The starting design is a 63-residue minibinder directed against a TolB family protein from Deinococcus. All structures and binding outcomes described here are computed, not measured.

Target sequence: MPQRISLEALAALPTVSALNVSRGGDQVAFYADWTGRFELYTLNLKTREQRQVTDGQAPKAIRAGFVWATDDSRIFLSRDQDGDERQALFTLALASGEVTALQHAPQSMDYAVDAHPDGTRLLVNSTRGGQMNVQVYDLEKEERRPGRC

Starting design: SIMDLIREMEREGFSPETIKEVFDLAEELGIVDYKQLVELVINLAKKGYTAKEGVEYFAVIQQ

Backbone model:
């Protein structure tokens, strides 16, 4: 039986985007602006539990999708950092909601494409001056460097 | 277009009957974002879910 939707809920229908199924198939992650800004949510498919994972750390505008890490423990996302108009790479730890910057080349726009099956590498599209360049990012070396990329 | 989405589902191995059921159920449930619906249905099928389950999960997310 469909749930009744109030007039207020209809007027505030959420924008959902970038739906992405986890590697193990137990979760779906997505961006939604239900709180008035975009946050990342997960839906656990076995329990039907829906959880807001970020609280202000999701991209302000959705310009790209995100990528599940190979072991489903993290999500790699792109967002602007502090209004510098560049898309940088970040890792989101799903258990804590902690968002940590990955190192990237200055003056590039970086977008996560896919995580390698071995769990140690990330395929990245990088732009500089309008040219698209595909790079492989070593997650083990970069995971040990907190701070800005 | 809807035709591009149908072709994508056929390429992923869905039968014409299943494809019709997906769009019929989507219409019944008030789903209008067919592109994201089809993407979820395809990706969940790769994980062993039925097309019907995929549509129903999408409806839960949209609520």
């Amino acid at each position: 039986m469909p749930q009744r939707i109030s007039l207020e809920a209809l007027a505030a229908l959420p924008t959902v985007s970038a739906l992405n199924v986890s590697r193990g198939g137990d979760q779906v992650a997505f961006y939604a602006d239900w709180t008035g800004r975009f946050e990342l949510y997960t839906l656990n498919l076995k329990t039907r539990e829906q959880r807001q994972v970020t609280d202000g750390q999701a991209p302000k505008a959705i310009r790209a999708g995100f990528v599940w890490a190979t072991d489903d423990s993290r999500i790699f996302l792109s967002r602007d950092q502090d209004g510098d108009e560049r898309q940088a790479l970040f890792t989101l730890a799903l258990a804590s909601g902690e968002v940590t910057a990955l190192q990237h080349a200055p003056q590039s726009m970086d977008y996560a494409v896919d995580a390698h099956p071995d769990g140690t590498r990330l395929l990245v599209n990088s732009t500089r001056g309008g040219q698209m360049n595909v790079q492989v990012y070593d997650l083990e070396k970069e995971e040990r460097r907190p701070g800005r990329c | 277009s809807i035709m591009d989405l149908i072709r994508e589902m056929e390429r992923e191995g869905f039968s014409p009957e299943t494809i019709k059921e997906v769009f019929d159920l989507a219409e019944e449930l008030g789903i209008v974002d067919y592109k994201q619906l089809v993407e979820l249905v395809i990706n969940l099928a790769k994980k062993g879910y039925t097309a019907k389950e995929g549509v129903e999960y999408f409806a839960v997310i949209q609520q």

The binder meets the target through helices 3 and 4 and the loop between them. On helix 3, L40 and L44 rest against target V28 and V21, while Q36 and K47 hydrogen-bond to the target backbone, as does Y49 in the loop. Helix 4 lays Y57, F58, V60 and I61 over a largely hydrophobic surface that includes target V16, L19, V28, F30, L43 and L45. Each mutant is compared with its parent, the best design up to that point.

The first mutation, Q36E, replaces a helix 3 glutamine that hydrogen-bonds to the backbone of target V16 and A18. Of the two designs, the mutant is predicted to be the better binder, and it becomes the parent. E36 gives up those bonds and lies against target L19. The negative charge may suit this site, but no salt bridge appears, and the contacts alone do not explain the gain.

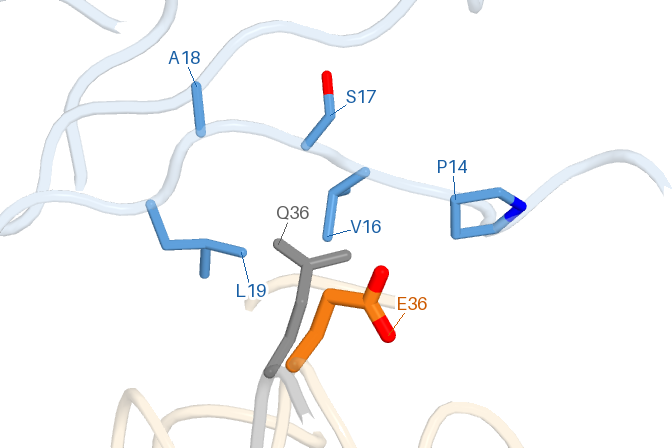
Q36E beside target P14, V16, S17, A18 and L19, with the old side chain in gray, the new one in orange and target residues in blue. In every panel, a dashed line is a polar contact in that particular model; the discussion ignores those that don't recur across predictions.

K47P alters a helix 3 lysine that touches target V21, R23 and G25 and hydrogen-bonds to the R23 backbone. Going by the prediction, this mutant may well bind far less tightly than the parent. The pose shifts, P47 sits against target G25 and L45, and binder I61 loses target V28. Proline cannot supply the hydrogen bond and probably also distorts the end of the helix.

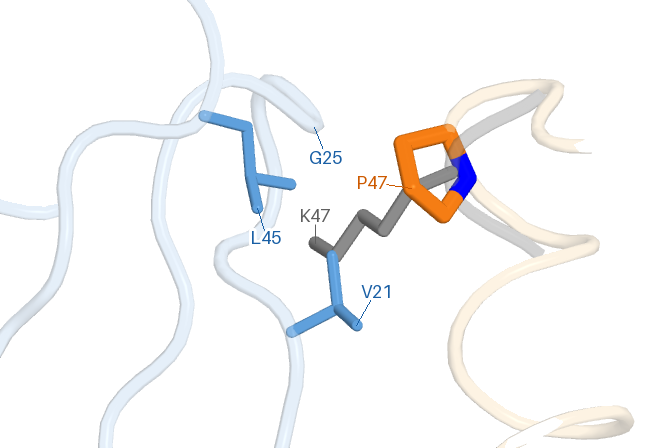
K47P with target V21, G25 and L45, the parent overlaid on the mutant's pose.

L40A shortens the helix 3 leucine that rests on target V28. Introducing it sharply decreases the predicted affinity. The mutant cannot be placed reliably on the target, which suggests that a methyl group is too small to fill the hydrophobic space the leucine occupies.

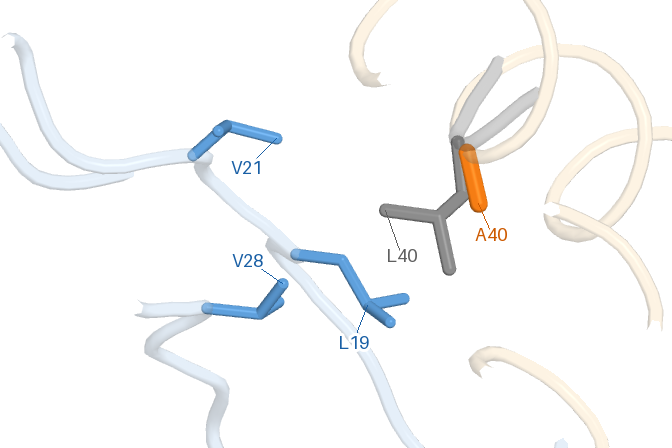
L40A overlaid on the parent's pose, with target L19, V21 and V28.

V60I adds a carbon to a helix 4 valine in contact with target L43. The change is predicted to help binding and is carried forward, making Q36E/V60I the parent. I60 keeps L43 and extends to target R48, while binder Y57 picks up a contact with L43. The longer branch probably fills out this edge of the hydrophobic patch.

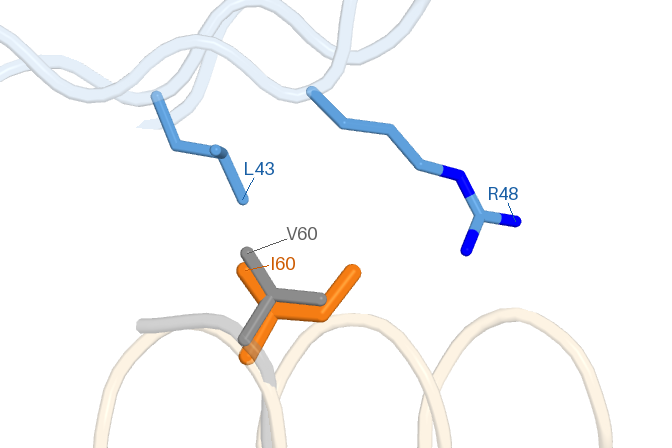
V60I with target L43 and R48.

K47P is next tested in this new parent, where the lysine still touches target V21, R23 and G25 and bonds to the R23 backbone. Between parent and mutant, the predicted better binder is the parent. P47 retains only G25, and binder L40 loses contact with target L19. The penalty is smaller than before, but both backgrounds point to a need for the lysine's reach, its hydrogen bond or an undistorted helix.

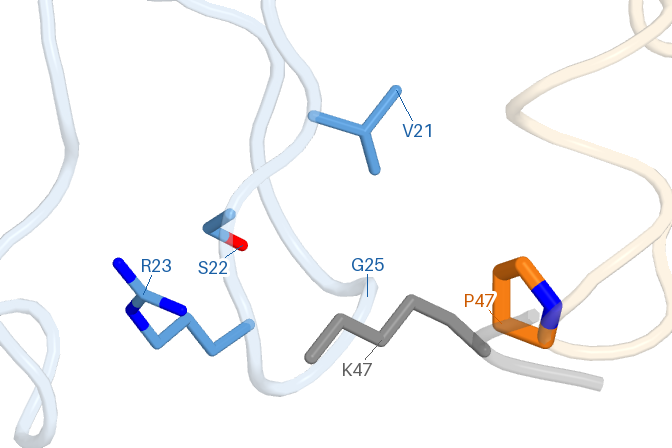
K47P with target V21, S22, R23 and G25.

I61H places an imidazole ring on helix 4, where isoleucine nestles among target V28, F30 and L43. The mutant is expected to bind far more weakly than the parent. No dependable binding mode emerges. A flat, polar ring is likely a poor match for a hydrophobic hollow that offers its nitrogens few partners.

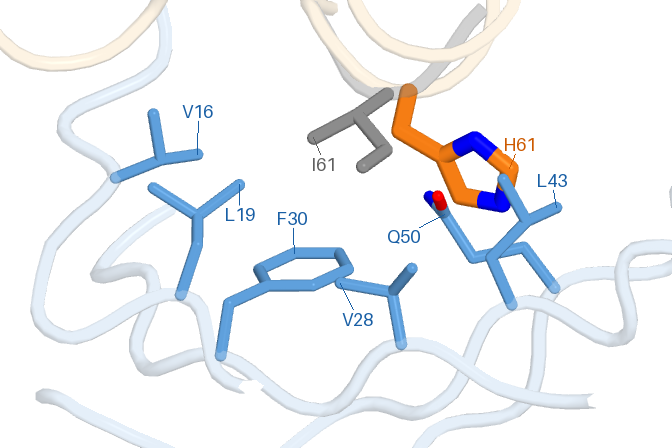
I61H overlaid on the parent's pose, with target V16, L19, V28, F30, L43 and Q50.

Y49W exchanges the loop tyrosine, which hydrogen-bonds to the backbone of target G25 and lies against G25 and L45. This mutation greatly lowers the computed affinity, and the mutant's position on the target is uncertain. Tryptophan is aromatic too, but it lacks the hydroxyl, and its wider ring may not fit beside the target loop.

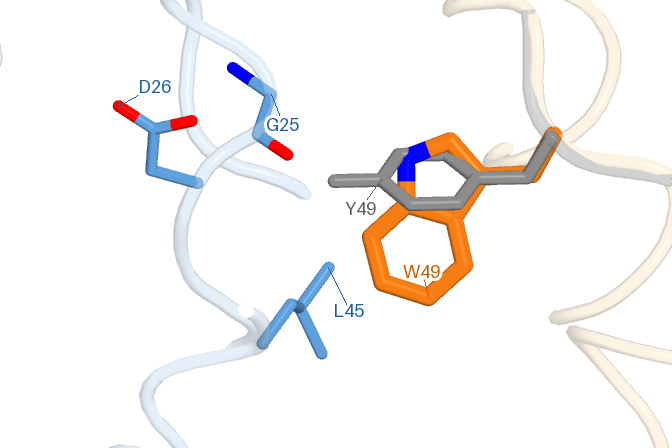
Y49W overlaid on the parent's pose, with target G25, D26 and L45.

Y57M replaces a helix 4 tyrosine that covers target L43 and L45 and hydrogen-bonds to the L45 backbone. In the model, the change hurts binding. M57 touches both leucines and target R48 but makes no hydrogen bond. Elsewhere, binder I61 gains target V16, while binder K47 loses its packing against target R23. A flexible hydrophobic chain seems to replace only part of what the ring and hydroxyl provide.

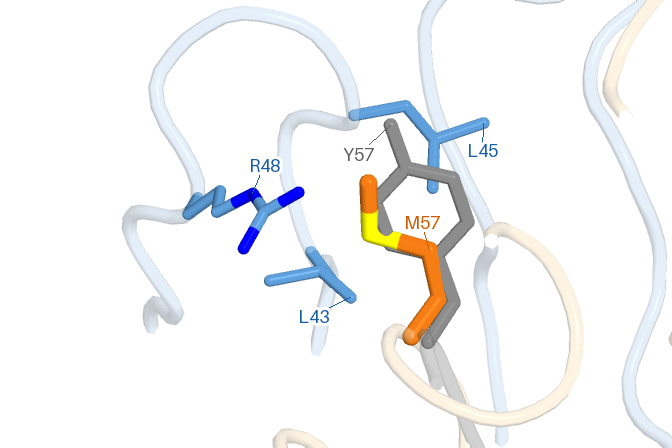
Y57M with target L43, L45 and R48.

R7K swaps one basic residue for another on helix 1, where the arginine has no persistent contact with the target. Neither design is predicted to be clearly the better binder, so the parent is retained. K7 also stays clear of the target, and although binder L40 loses target L19, a conservative change away from the interface appears to matter little.

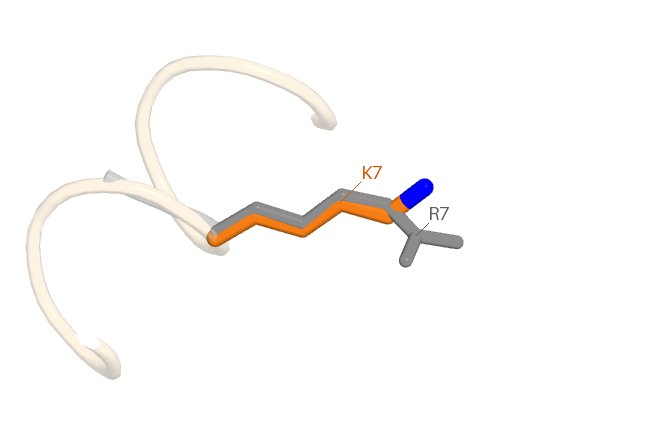
R7K, with no target residue near enough to be drawn.

Y57H puts a different ring in place of the tyrosine that spans target L43 and L45 and bonds to the L45 backbone. As modelled, this mutant may well bind much less tightly than the parent. H57 touches only L45, losing both L43 and the hydrogen bond. Methionine keeps L43 and costs less, so hydrophobic coverage of both leucines probably matters more than aromaticity itself.

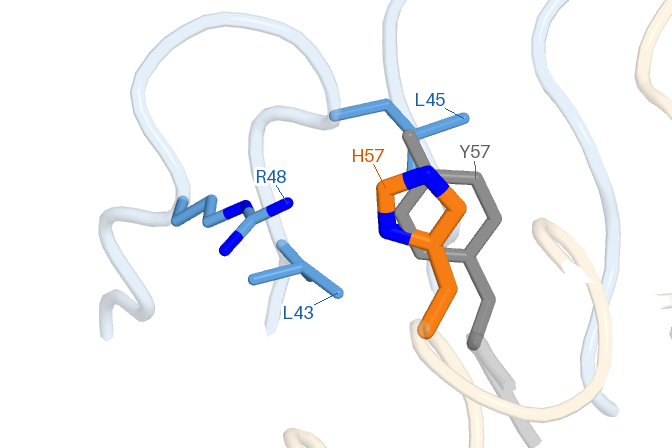
Y57H with target L43, L45 and R48.

I60E introduces an acid where the helix 4 isoleucine meets target L43 and R48. It causes a large decrease in predicted affinity. E60 forms a salt bridge with R48 but leaves L43, and binder L40, K47 and Y57 lose target L19, V21 and L43, respectively. An ion pair apparently cannot make up for the lost nonpolar packing, consistent with the earlier gain from valine to isoleucine.

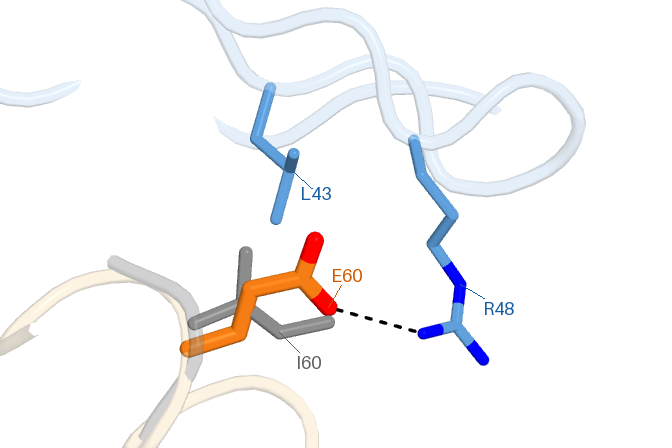
I60E with target L43 and R48.

F58D substitutes aspartate for the helix 4 phenylalanine that leans on target L19. The change is computed to hurt binding severely, and no well-defined complex is obtained. The likely cause is that a broad nonpolar surface gives way to a short, charged group that is costly to bury against leucine.

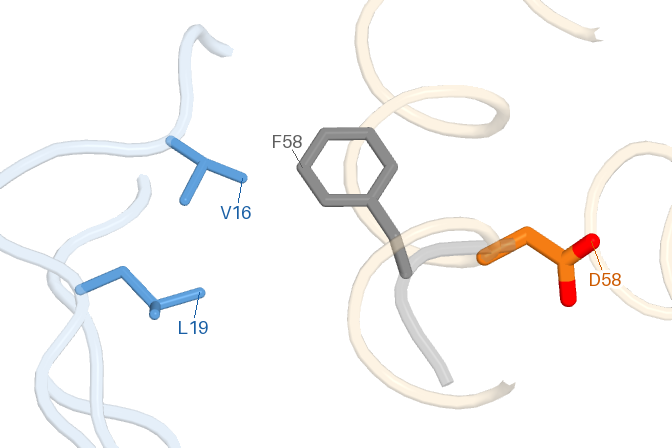
F58D with target V16 and L19.

E36K reverses the charge of the helix 3 glutamate lying against target L19. Of the two, the parent is by far the better predicted binder. K36 keeps L19 and hydrogen-bonds to the backbone of target V16, while binder I61 gains target V16 and L19 and binder L40 loses L19. These contacts do not account for so large a drop. The order of glutamate, then glutamine, then lysine suggests a preference for negative charge, though no charged partner is identified.

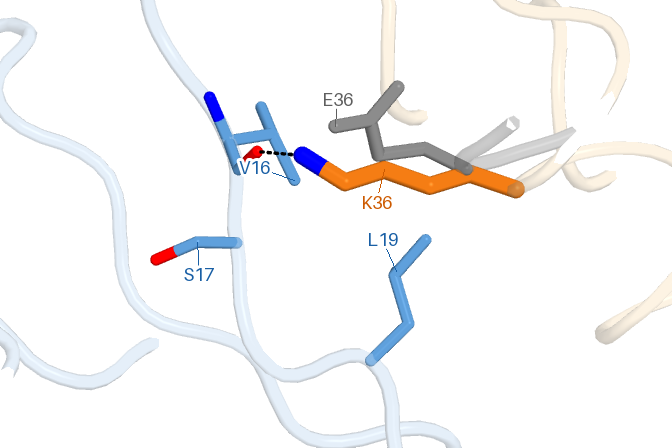
E36K with target V16, S17 and L19.

I61Y enlarges the helix 4 side chain seated among target V28, F30 and L43. This mutant is likewise expected to bind far less tightly than the parent, and its placement on the target is unresolved. Together with histidine, tyrosine suggests that the hollow takes a branched aliphatic chain more readily than a rigid ring bearing a polar group.

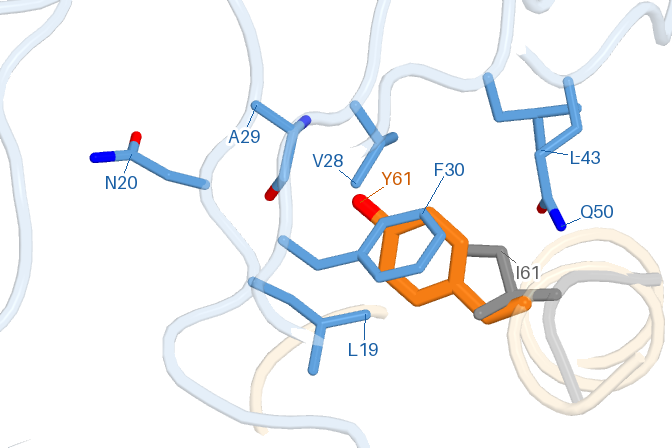
I61Y overlaid on the parent's pose, with target L19, N20, V28, A29, F30, L43 and Q50.

N43Q lengthens a helix 3 asparagine that only grazes target L19 and V21. Introducing it increases the predicted affinity, and Q36E/N43Q/V60I becomes the parent. Binder Q43 hydrogen-bonds to the backbone of both L19 and V21 and also rests against V21. The extra methylene probably brings the amide, which can both donate and accept hydrogen bonds, within reach of the target's main chain.

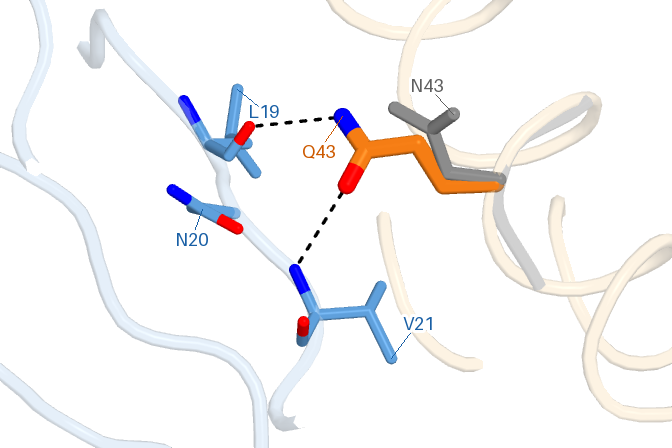
N43Q with target L19, N20 and V21.

I61E puts a carboxylate at the position that, in this parent, contacts target V16, V28, F30 and L43. The change is predicted to be very damaging to binding, and the mutant has no convincing docked position. Burying a charge among these nonpolar residues is probably costly. Like the other replacements here, glutamate lacks isoleucine's compact, wholly hydrophobic shape.

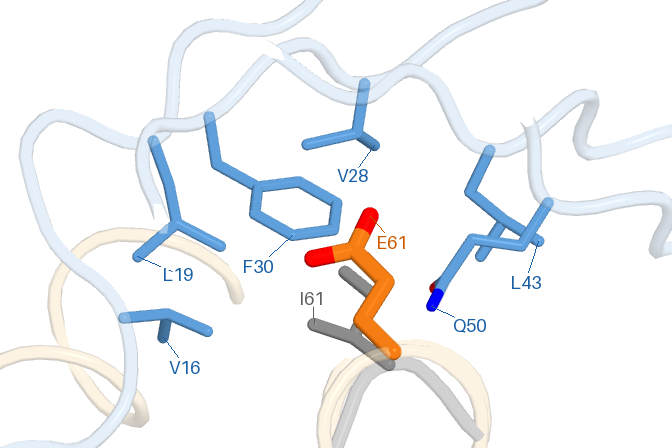
I61E overlaid on the parent's pose, with target V16, L19, V28, F30, L43 and Q50.

Q43Y replaces the binder glutamine that bonds to the backbone of target L19 and V21 and touches V21. The parent is predicted to be much the better binder of the pair. Y43 still lies against V21, but the hydrogen bonds are gone. Since asparagine seems too short and tyrosine adds bulk without bonding, the position appears to need an amide at the right distance.

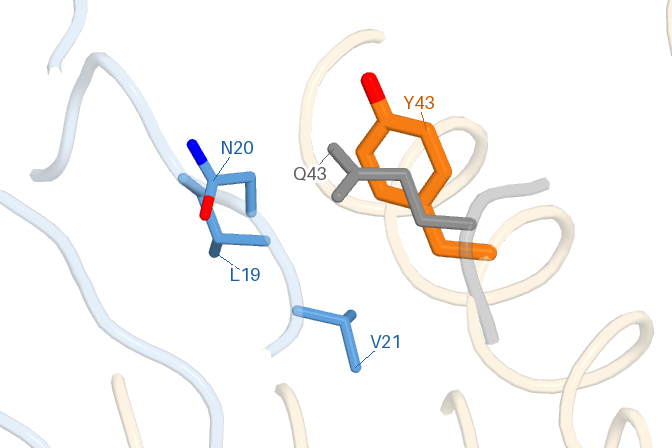
Q43Y with target L19, N20 and V21.

Y49D places a short acid in the loop, where tyrosine bonds to the backbone of target G25 and contacts L45. By the model, the mutant may well bind less tightly than the parent. D49 makes no lasting contact with the target. Binder E36 trades target L19 for V16, and binder Y57 and I61 lose target R48 and V28, respectively. Aspartate costs less than tryptophan did in an earlier parent, perhaps because it vacates the site without crowding it.

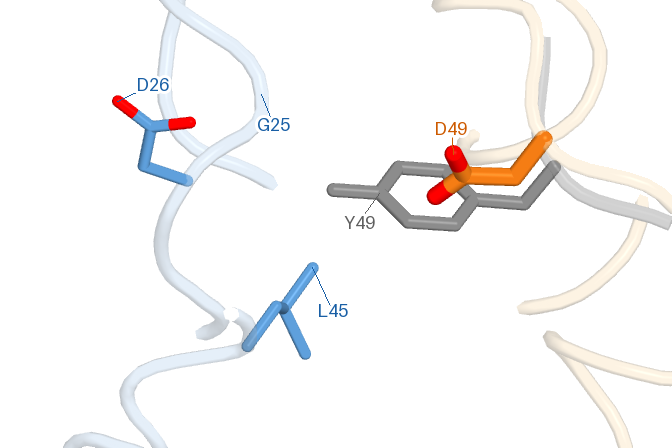
Y49D with target G25, D26 and L45.

The best design overall is Q36E/N43Q/V60I, which is predicted to bind far better than the starting design and has a confidently modelled interface. Beyond the contacts already described, its D33 and E36 touch target P14, and its Q62 hydrogen-bonds to target T15.

Final design: SIMDLIREMEREGFSPETIKEVFDLAEELGIVDYKELVELVIQLAKKGYTAKEGVEYFAIIQQ

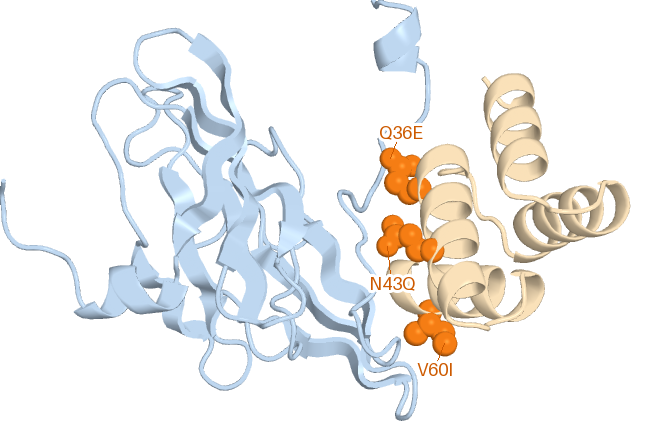
The final complex, with the target in pale blue, the binder in pale orange and the side chains that differ from the start as orange spheres.

For this target, the predictions favor a close-fitting hydrophobic center bordered by hydrogen bonds to the target backbone. The center is carried by binder L40 and F58 against target V16, L19 and V28, by I61 in the hollow around target V28, F30 and L43, and by isoleucine in preference to valine at 60. At the border, the predictions favor glutamine at binder position 43 for the backbone of target L19 and V21, lysine at 47 for that of R23, and tyrosines at 49 and 57 for those of G25 and L45. Glutamate is the preferred residue tested at 36.

The predictions argue against shrinking binder L40, placing acids at 49, 58, 60 or 61, and putting lysine at 36 or proline at 47. They also disfavor bulky or polar rings at 43 and 61, tryptophan at 49, and methionine or histidine at 57. A new salt bridge or hydrogen bond is not enough by itself, and the substitutions the predictions favor are small adjustments of length or charge that preserve the hydrophobic fit.